A minibinder against a tunicate fatty-acid binding protein

Our starting design was a 72-residue minibinder, with two helices and an acidic tail resting against a tunicate protein containing a cytosolic fatty-acid binding domain. All structures and binding effects here came from computational prediction, with nothing measured at the bench.

Target: MALAGKWKLDKNENFDEYMKKVGVGWVLRKAGATVSSTTEITQEGNGIRVNTQSTVKSANVLFVPGVEQDVTTMDGRKVKSTLNGDMNSFIIVEKWDGRETTLKWELVGEEVHLTLTCDEVVCKRTHKRC

Starting binder: DREERKREKIRQIFENMFKLRKLYAENEGILSRRDKRKVRRLLLQLRIKAYLIAYGDGDDDDFDVDLDDDDQ

This is the structural model for those sequences.
């Protein structure tokens, strides 16, 4: 399965601007900029588990595709989160306080790309299998 | 091996703490009192996390940093 596996963050483009747009304060932005993370993506039954671990924060969510779920993000937002797609490619939409951000996970060549989009701000995080 | 993984986690935590201390020193003049408290709390929590990895029950003691302040 294309996205299945453990993926270590390799490149992180425009992440500070994305975090500012989402409303993340200075301390967490700098903490996030100084850490590396590993994301494990697995299929569990009809669900997709996305488990991100870092030295500062972690998030481990089992998504049921098409089902809106209550999720607390790594930066502390309490959002309504919906995953659509499958183990080849999926998009997570987070909604809170009348705002929205999208997180697109896709395999590009041998790397996994996470594209974070909030309004006009786009961040790309590139991961290598580990 | 498990001991090597523990040492690597601890090394990463201390590296992150060093980088954060450097950023804090470089920006101290423009940081709010609330942000200064958050940095100090983050550094303390990272030190505690490293201690728990080194001397605790291992991965079951994983602990996320809590930076939620009162907004009073």
């Amino acid at each position: 399965m294309a996205l299945a596996g453990k993926w270590k963050l390799d490149k992180n483009e425009n992440f500070d601007e994305y975090m500012k747009k989402v409303g993340v304060g200075w301390v967490l932005r700098k903490a996030g900029a100084t850490v590396s993370s590993t994301t494990e993506i697995t299929q569990e039954g009809n669900g997709i588990r996305v488990n991100t671990q870092s030295t500062v924060k972690s998030a481990n969510v089992l998504f049921v595709p098409g089902v809106e779920q209550d999720v607390t993000t790594m930066d502390g937002r309490k959002v309504k989160s919906t995953l659509n797609g499958d183990m080849n490619s999926f998009i997570i939409v987070e909604k809170w306080d009348g705002r929205e951000t999208t997180l697109k996970w896709e395999l590009v060549g041998e790397e996994v790309h996470l594209t974070l989009t909030c309004d006009e701000v786009v961040c790309k995080r590139t991961h290598k299998r580990c | 091996d498990r001991e090597e993984r523990k040492r690597e986690k601890i090394r990463q935590i201390f590296e992150n703490m060093f980088k954060l201390r450097k950023l804090y020193a470089e920006n101290e003049g423009i940081l709010s009192r609330r942000d200064k408290r958050k940095v100090r709390r983050l550094l303390l929590q990272l030190r505690i996390k490293a201690y728990l990895i080194a001397y605790g029950d291992g991965d079951d003691d994983d602990f996320d940093v809590d930076l939620d302040d009162d907004d009073q």

The binder's first helix ran along the target's helical W26, K30 and T34 and reached its loop residues V35 and T55. The second helix covered target V27 and hydrogen-bonded to the backbone of T55. The tail lay along target V56, K57 and S58, then met V27 and L28. Each new design was made from the best binder so far, our baseline, and compared with it.

1. With D69G in place, the target was predicted to be engaged as well as by the baseline. Neither aspartate nor glycine made lasting contact from this spot in the binder's tail, so the charge seemed dispensable. We kept the starting design.

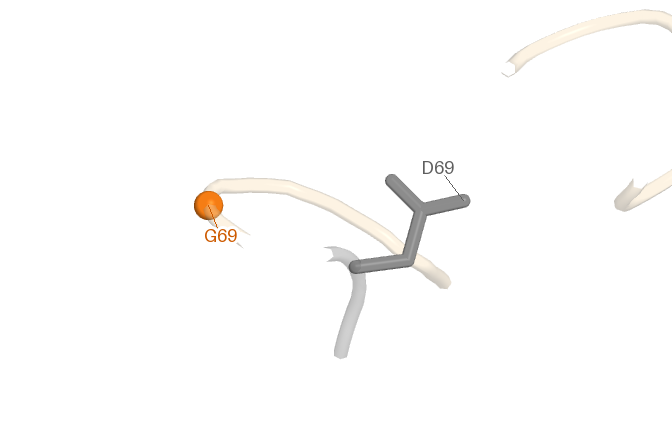
D69G, with the old binder laid onto the new pose and no target residue near enough to draw; close-ups show old side chains in gray, new ones in orange and target residues in blue. These views use one predicted model apiece and draw its polar contacts as dashes; only those that persist from model to model count as bonds in the text.

2. The L20F design looked like a better binder than the baseline in the prediction. On the first helix, leucine had only grazed target K30 and T34, whereas phenylalanine settled against W26, K30 and A31. The larger ring probably filled space along the target's helix, where even lysine offers a nonpolar stem. This became the baseline.

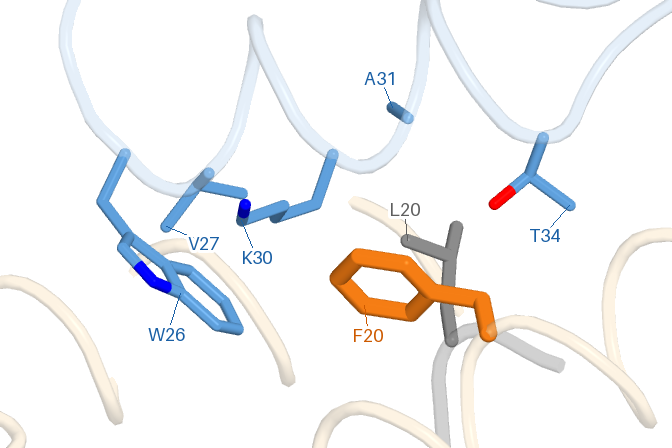
L20F beside target W26, V27, K30, A31 and T34.

3. By the model's reckoning, N16D+D64Q was a stronger binder than the baseline. On the first helix, D16 kept asparagine's contact with target V35 and hydrogen bond to T55, drew closer to T55 and added a bond to the S36 backbone, a natural partner for a carboxylate. In the tail, Q64 preserved aspartate's contacts with target K57 and S58. Binder Q12, L46 and D61 also gained holds on target S36, T55 and Q53, respectively. Neither mutation was tested alone, and we carried both forward.

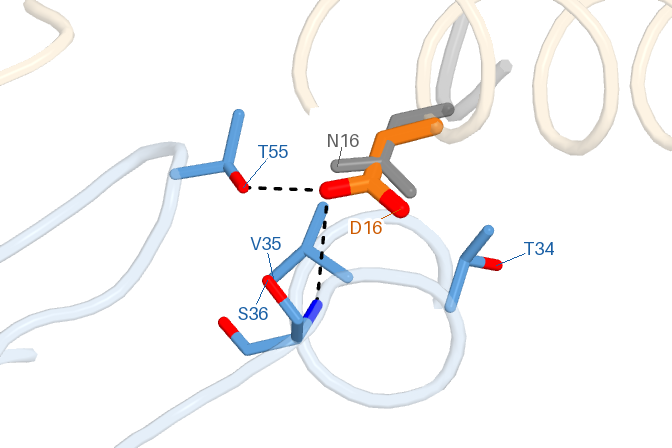
N16D among target T34, V35, S36 and T55.

4. When we put L23K+D35R into the binder, predicted affinity fell sharply. Binder L23 had leaned on target K30, and D35, in the second helix, on V27. The model could not place this design reliably, leaving its new contacts unknown. Added positive charge near target K30 may have been unwelcome. We discarded the pair.

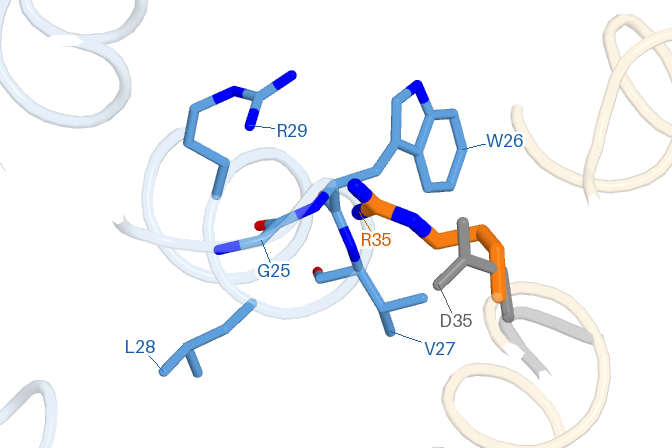
D35R laid onto the earlier design's pose, with target G25, W26, V27, L28 and R29.

5. Predicted binding strength for D16M+D35A seemed far lower than for the baseline, and again no trustworthy arrangement emerged. Methionine could not supply aspartate's hydrogen bonds to target S36 and T55, while alanine offered less reach toward V27. Both this design and the previous one removed binder D35, but neither isolated its role. The baseline stood.

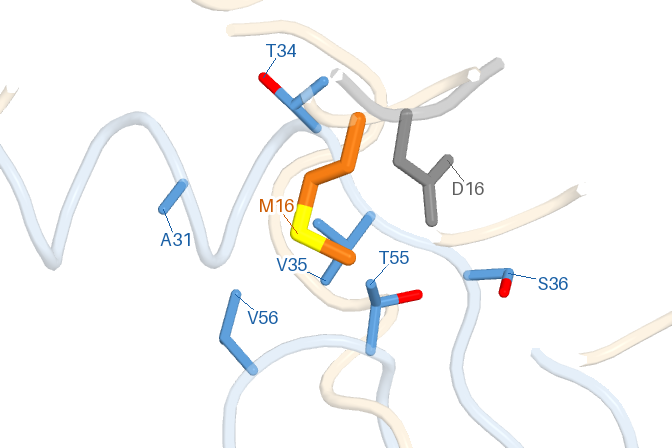
D16M laid onto the earlier design's pose, with target A31, T34, V35, S36, T55 and V56.

6. Incorporating L46S+V65Q was predicted to reduce affinity greatly. In the second helix, L46 had rested on target T55, but serine only brushed T55 and V56. In the tail, V65 had nestled against target V56 and hydrogen-bonded through its backbone to V56 and K57; glutamine held none of this. The binder moved, and its D61 and Q64 lost bonds too. Making both nonpolar side chains polar plausibly loosened the grip, and we kept neither.

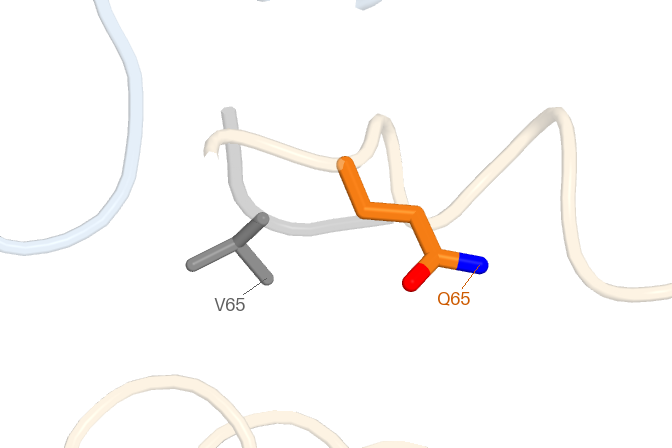
V65Q, with the old binder laid onto the new pose and no target residue within drawing range.

7. With L42I+Q64S in place, the modelled target was engaged far worse than by the baseline. Isoleucine in the second helix, like leucine, merely skimmed target V27, A31 and V56. S64 gave up glutamine's close fit to target K57 and S58 and its hydrogen bonds to S58. Binder D61 lost its bonds as well, and L23 left target K30. Serine may have been too short, though L42I could have contributed. We dropped both.

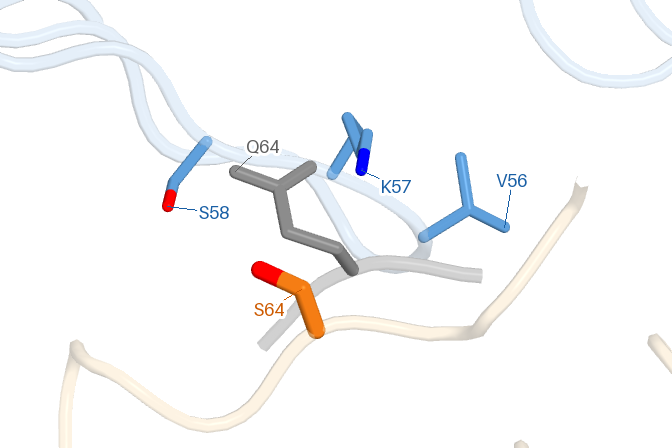
Q64S next to target V56, K57 and S58.

8. The V39A+Q64D design looked, computationally, neither better nor worse than the baseline. Alanine in the second helix largely withdrew from target V27, but binder F20 and L42 closed in, perhaps compensating. D64 matched glutamine's contacts with target K57 and S58, although binder L23, D35 and D61 each lost an interaction. With no net gain, the baseline stayed.

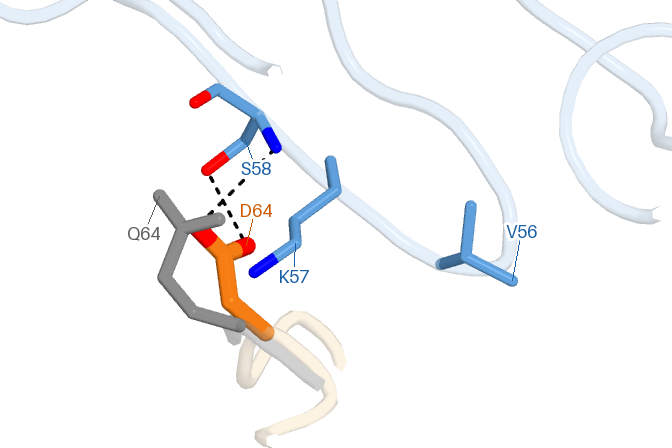
Q64D next to target V56, K57 and S58.

9. By the model's reckoning, L23V+L67I was a stronger binder than the baseline. V23 still met target K30, and I67 in the tail still covered target V27 and L28, just as the leucines had. The unchanged contacts did not explain the gain, though a subtly better fit was possible. The pair entered the baseline together.

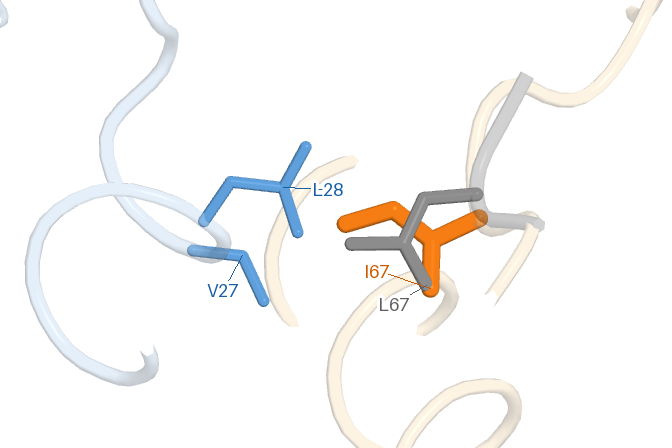
L67I against target V27 and L28.

10. When we put V39G into the binder, computed affinity fell. Glycine all but abandoned target V27. Binder F20 and L42 again moved in, but D35 lost target V27, L46 lost V56 and D61 lost Q53. Since alanine had been tolerated here alongside Q64D, glycine's tendency to loosen helices may have mattered more than size. We retained valine.

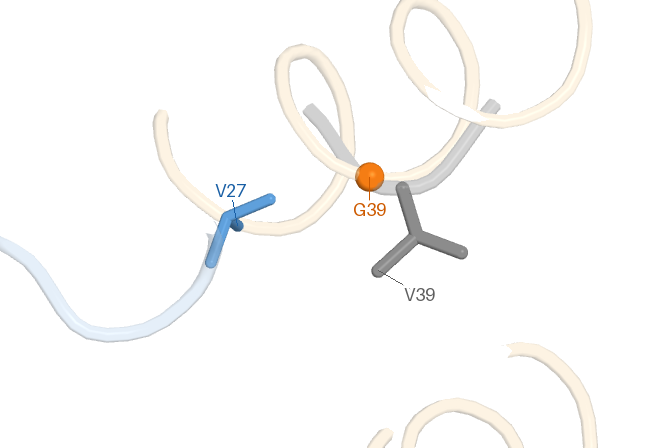
V39G facing target V27.

11. Modelled binding strength for K38T seemed lower than for the baseline. Threonine touched target V27 as lysine had, but binder L46 slipped from target V56, and D61 lost its bond to Q53. A side chain branching next to the backbone may have sat poorly in the second helix. Lysine stayed.

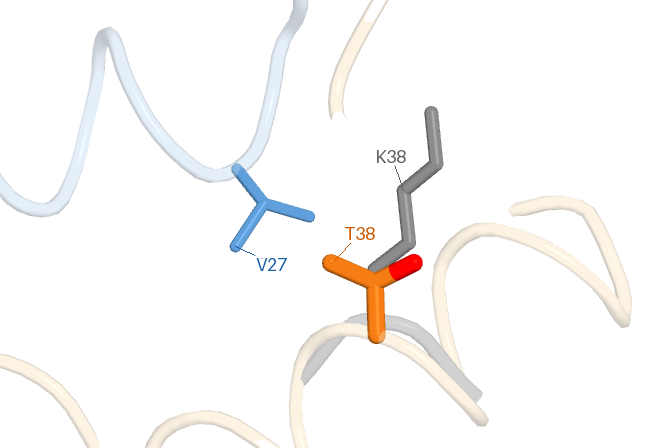
K38T facing target V27.

12. Incorporating E26A was not expected to alter affinity. This first-helix position had no consistent contact with the target before or after, and alanine suits a helix well. We left the baseline alone.

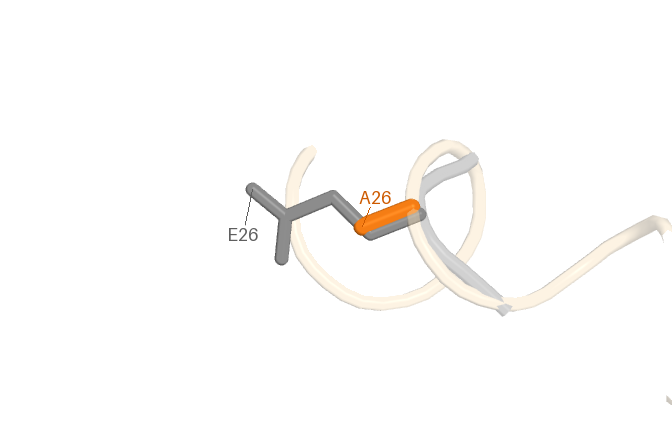
E26A, with no target residue close enough to appear.

13. With K38Q in place, the target was predicted to be engaged as well as by the baseline. Glutamine maintained lysine's contact with target V27, although binder D35 lost its own. Taken with K38T, this suggested that a long, flexible side chain mattered more here than positive charge. We did not adopt it.

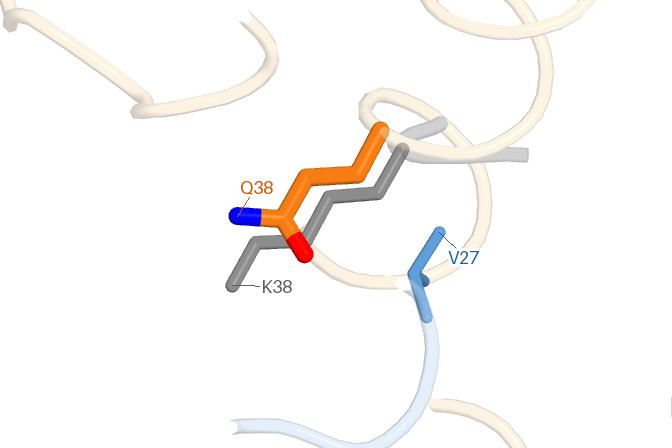
K38Q facing target V27.

14. The K9A+V65I design looked like a worse binder than the baseline in the model. Position 9, in the first helix, stayed clear of the target either way. I65 kept valine's contact with target V56 and bond to K57, but lost the backbone pairing with V56. Binder L46 also left that residue, and D61 lost its bonds. Extra bulk may have displaced the tail, though K9A could not be ruled out. Neither was kept.

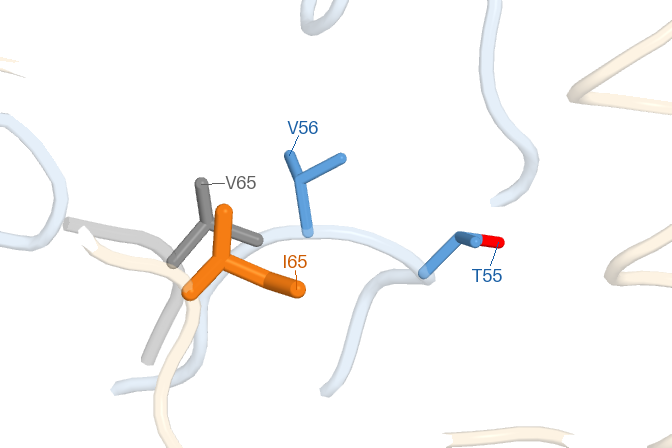
V65I beside target T55 and V56.

15. By the model's reckoning, D35E+D61P was a weaker binder than the baseline. Aspartate 35 had rested against target V27, while glutamate only grazed W26 and V27. In the tail, D61 had bonded through its backbone to target Q53 and S58; proline, rigid and lacking an amide hydrogen, made no lasting contact. Binder I67 also left target V27. New contacts from binder F20 to target W26 and from D69 to L28 apparently fell short, and we moved on without either mutation.

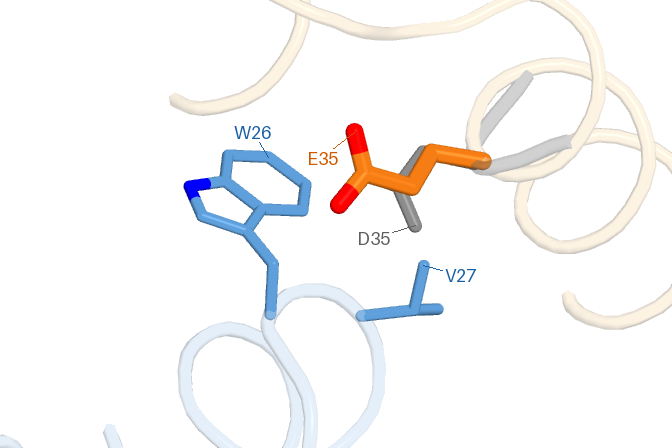
D35E near target W26 and V27.

16. When we put V65W into the binder, predicted affinity fell steeply. Tryptophan spread across target L28, V56 and K57 and kept the bond to K57, but forfeited valine's backbone pairing with V56. Binder L42 gained target V56, while Q64 lost K57 and I67 lost V27. Every design replacing V65 had lost that pairing, suggesting that valine's compact shape positioned the tail. We kept valine.

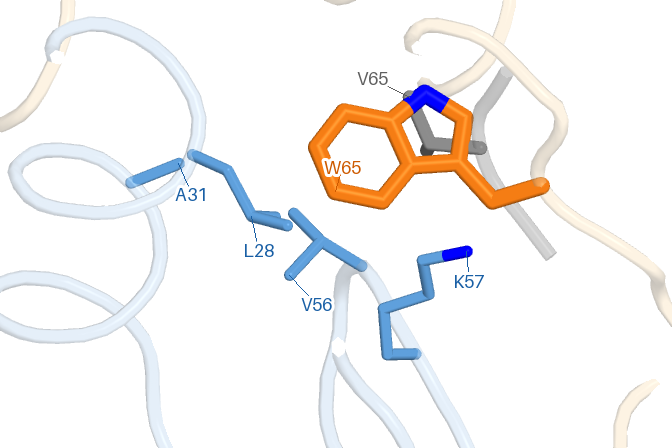
V65W among target L28, A31, V56 and K57.

17. Computed binding strength for L42Y+K49R seemed far lower than for the baseline. Tyrosine pressed against target A31 and V56, which leucine had scarcely reached. Also in the second helix, arginine kept lysine's bond to the target's T55 backbone, lay against T55 and added a bond to S54. Yet binder D35, L46 and D61 lost target V27, V56 and Q53, respectively. The bulkier pair may have wedged the interface apart, and we set it aside.

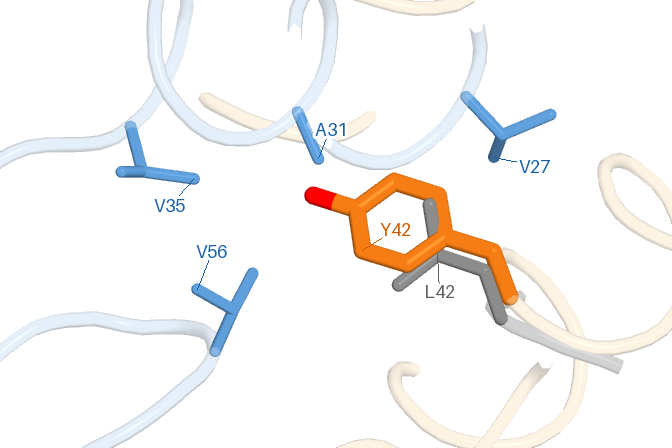
L42Y among target V27, A31, V35 and V56.

18. Incorporating K49S was predicted to reduce affinity greatly. Lysine had hydrogen-bonded to the target's T55 backbone, whereas serine made no dependable contact, and binder D61 lost its bond to target S58. This lone mutation suggested that reaching the target's loop required a long hydrogen-bond donor. We kept lysine.

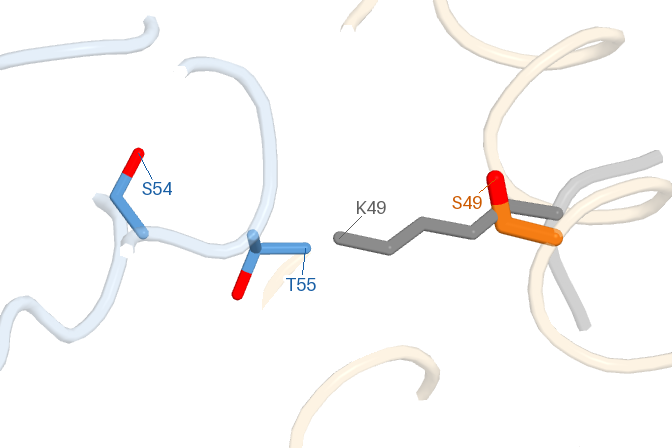
K49S near target S54 and T55.

The best design overall was therefore design 9, carrying N16D+L20F+L23V+D64Q+L67I. It was predicted to bind far better than the start, with a confidently modelled interface.

Final binder: DREERKREKIRQIFEDMFKFRKVYAENEGILSRRDKRKVRRLLLQLRIKAYLIAYGDGDDDDFQVDIDDDDQ

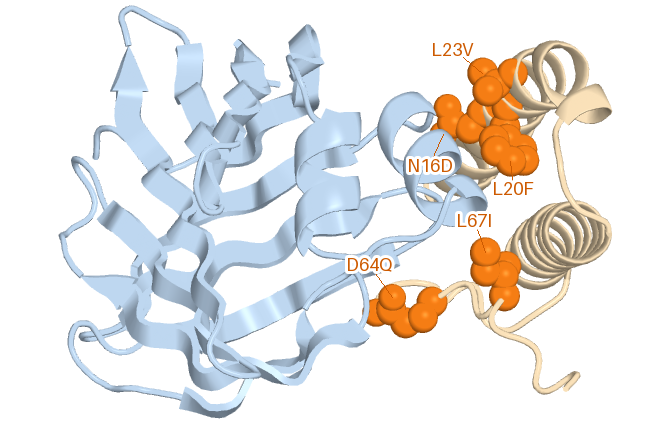
The whole final complex, with the target pale blue, the binder pale orange and side chains that differ from the start as orange spheres.

So what did this target want? Along its helix, the predictions favored nonpolar cover: an aromatic ring at binder position 20 against target K30 and A31, with V23 at K30 and I67 over V27 and L28. Around target V27, they favored retaining binder D35, a long side chain at 38 and a small nonpolar one at 39. At the target's loops and strand, they favored well-placed hydrogen bonds: binder D16 to S36 and T55, K49 to the T55 backbone, the D61 backbone to Q53 and S58, and glutamine or aspartate at 64 to S58. Binder L46 and compact V65 supplied the nonpolar contact with target V56.

The predictions argued against glycine at binder position 39, threonine at 38, serine at 49 and extra bulk at 65. Less certainly, because these came in pairs, they disfavored added positive charge at 23 and 35, methionine at 16, serine at 46 or 64, proline at 61 and enlarging 42 and 49 together. Above all, they favored filling gaps while preserving the tail's backbone bonds to the target.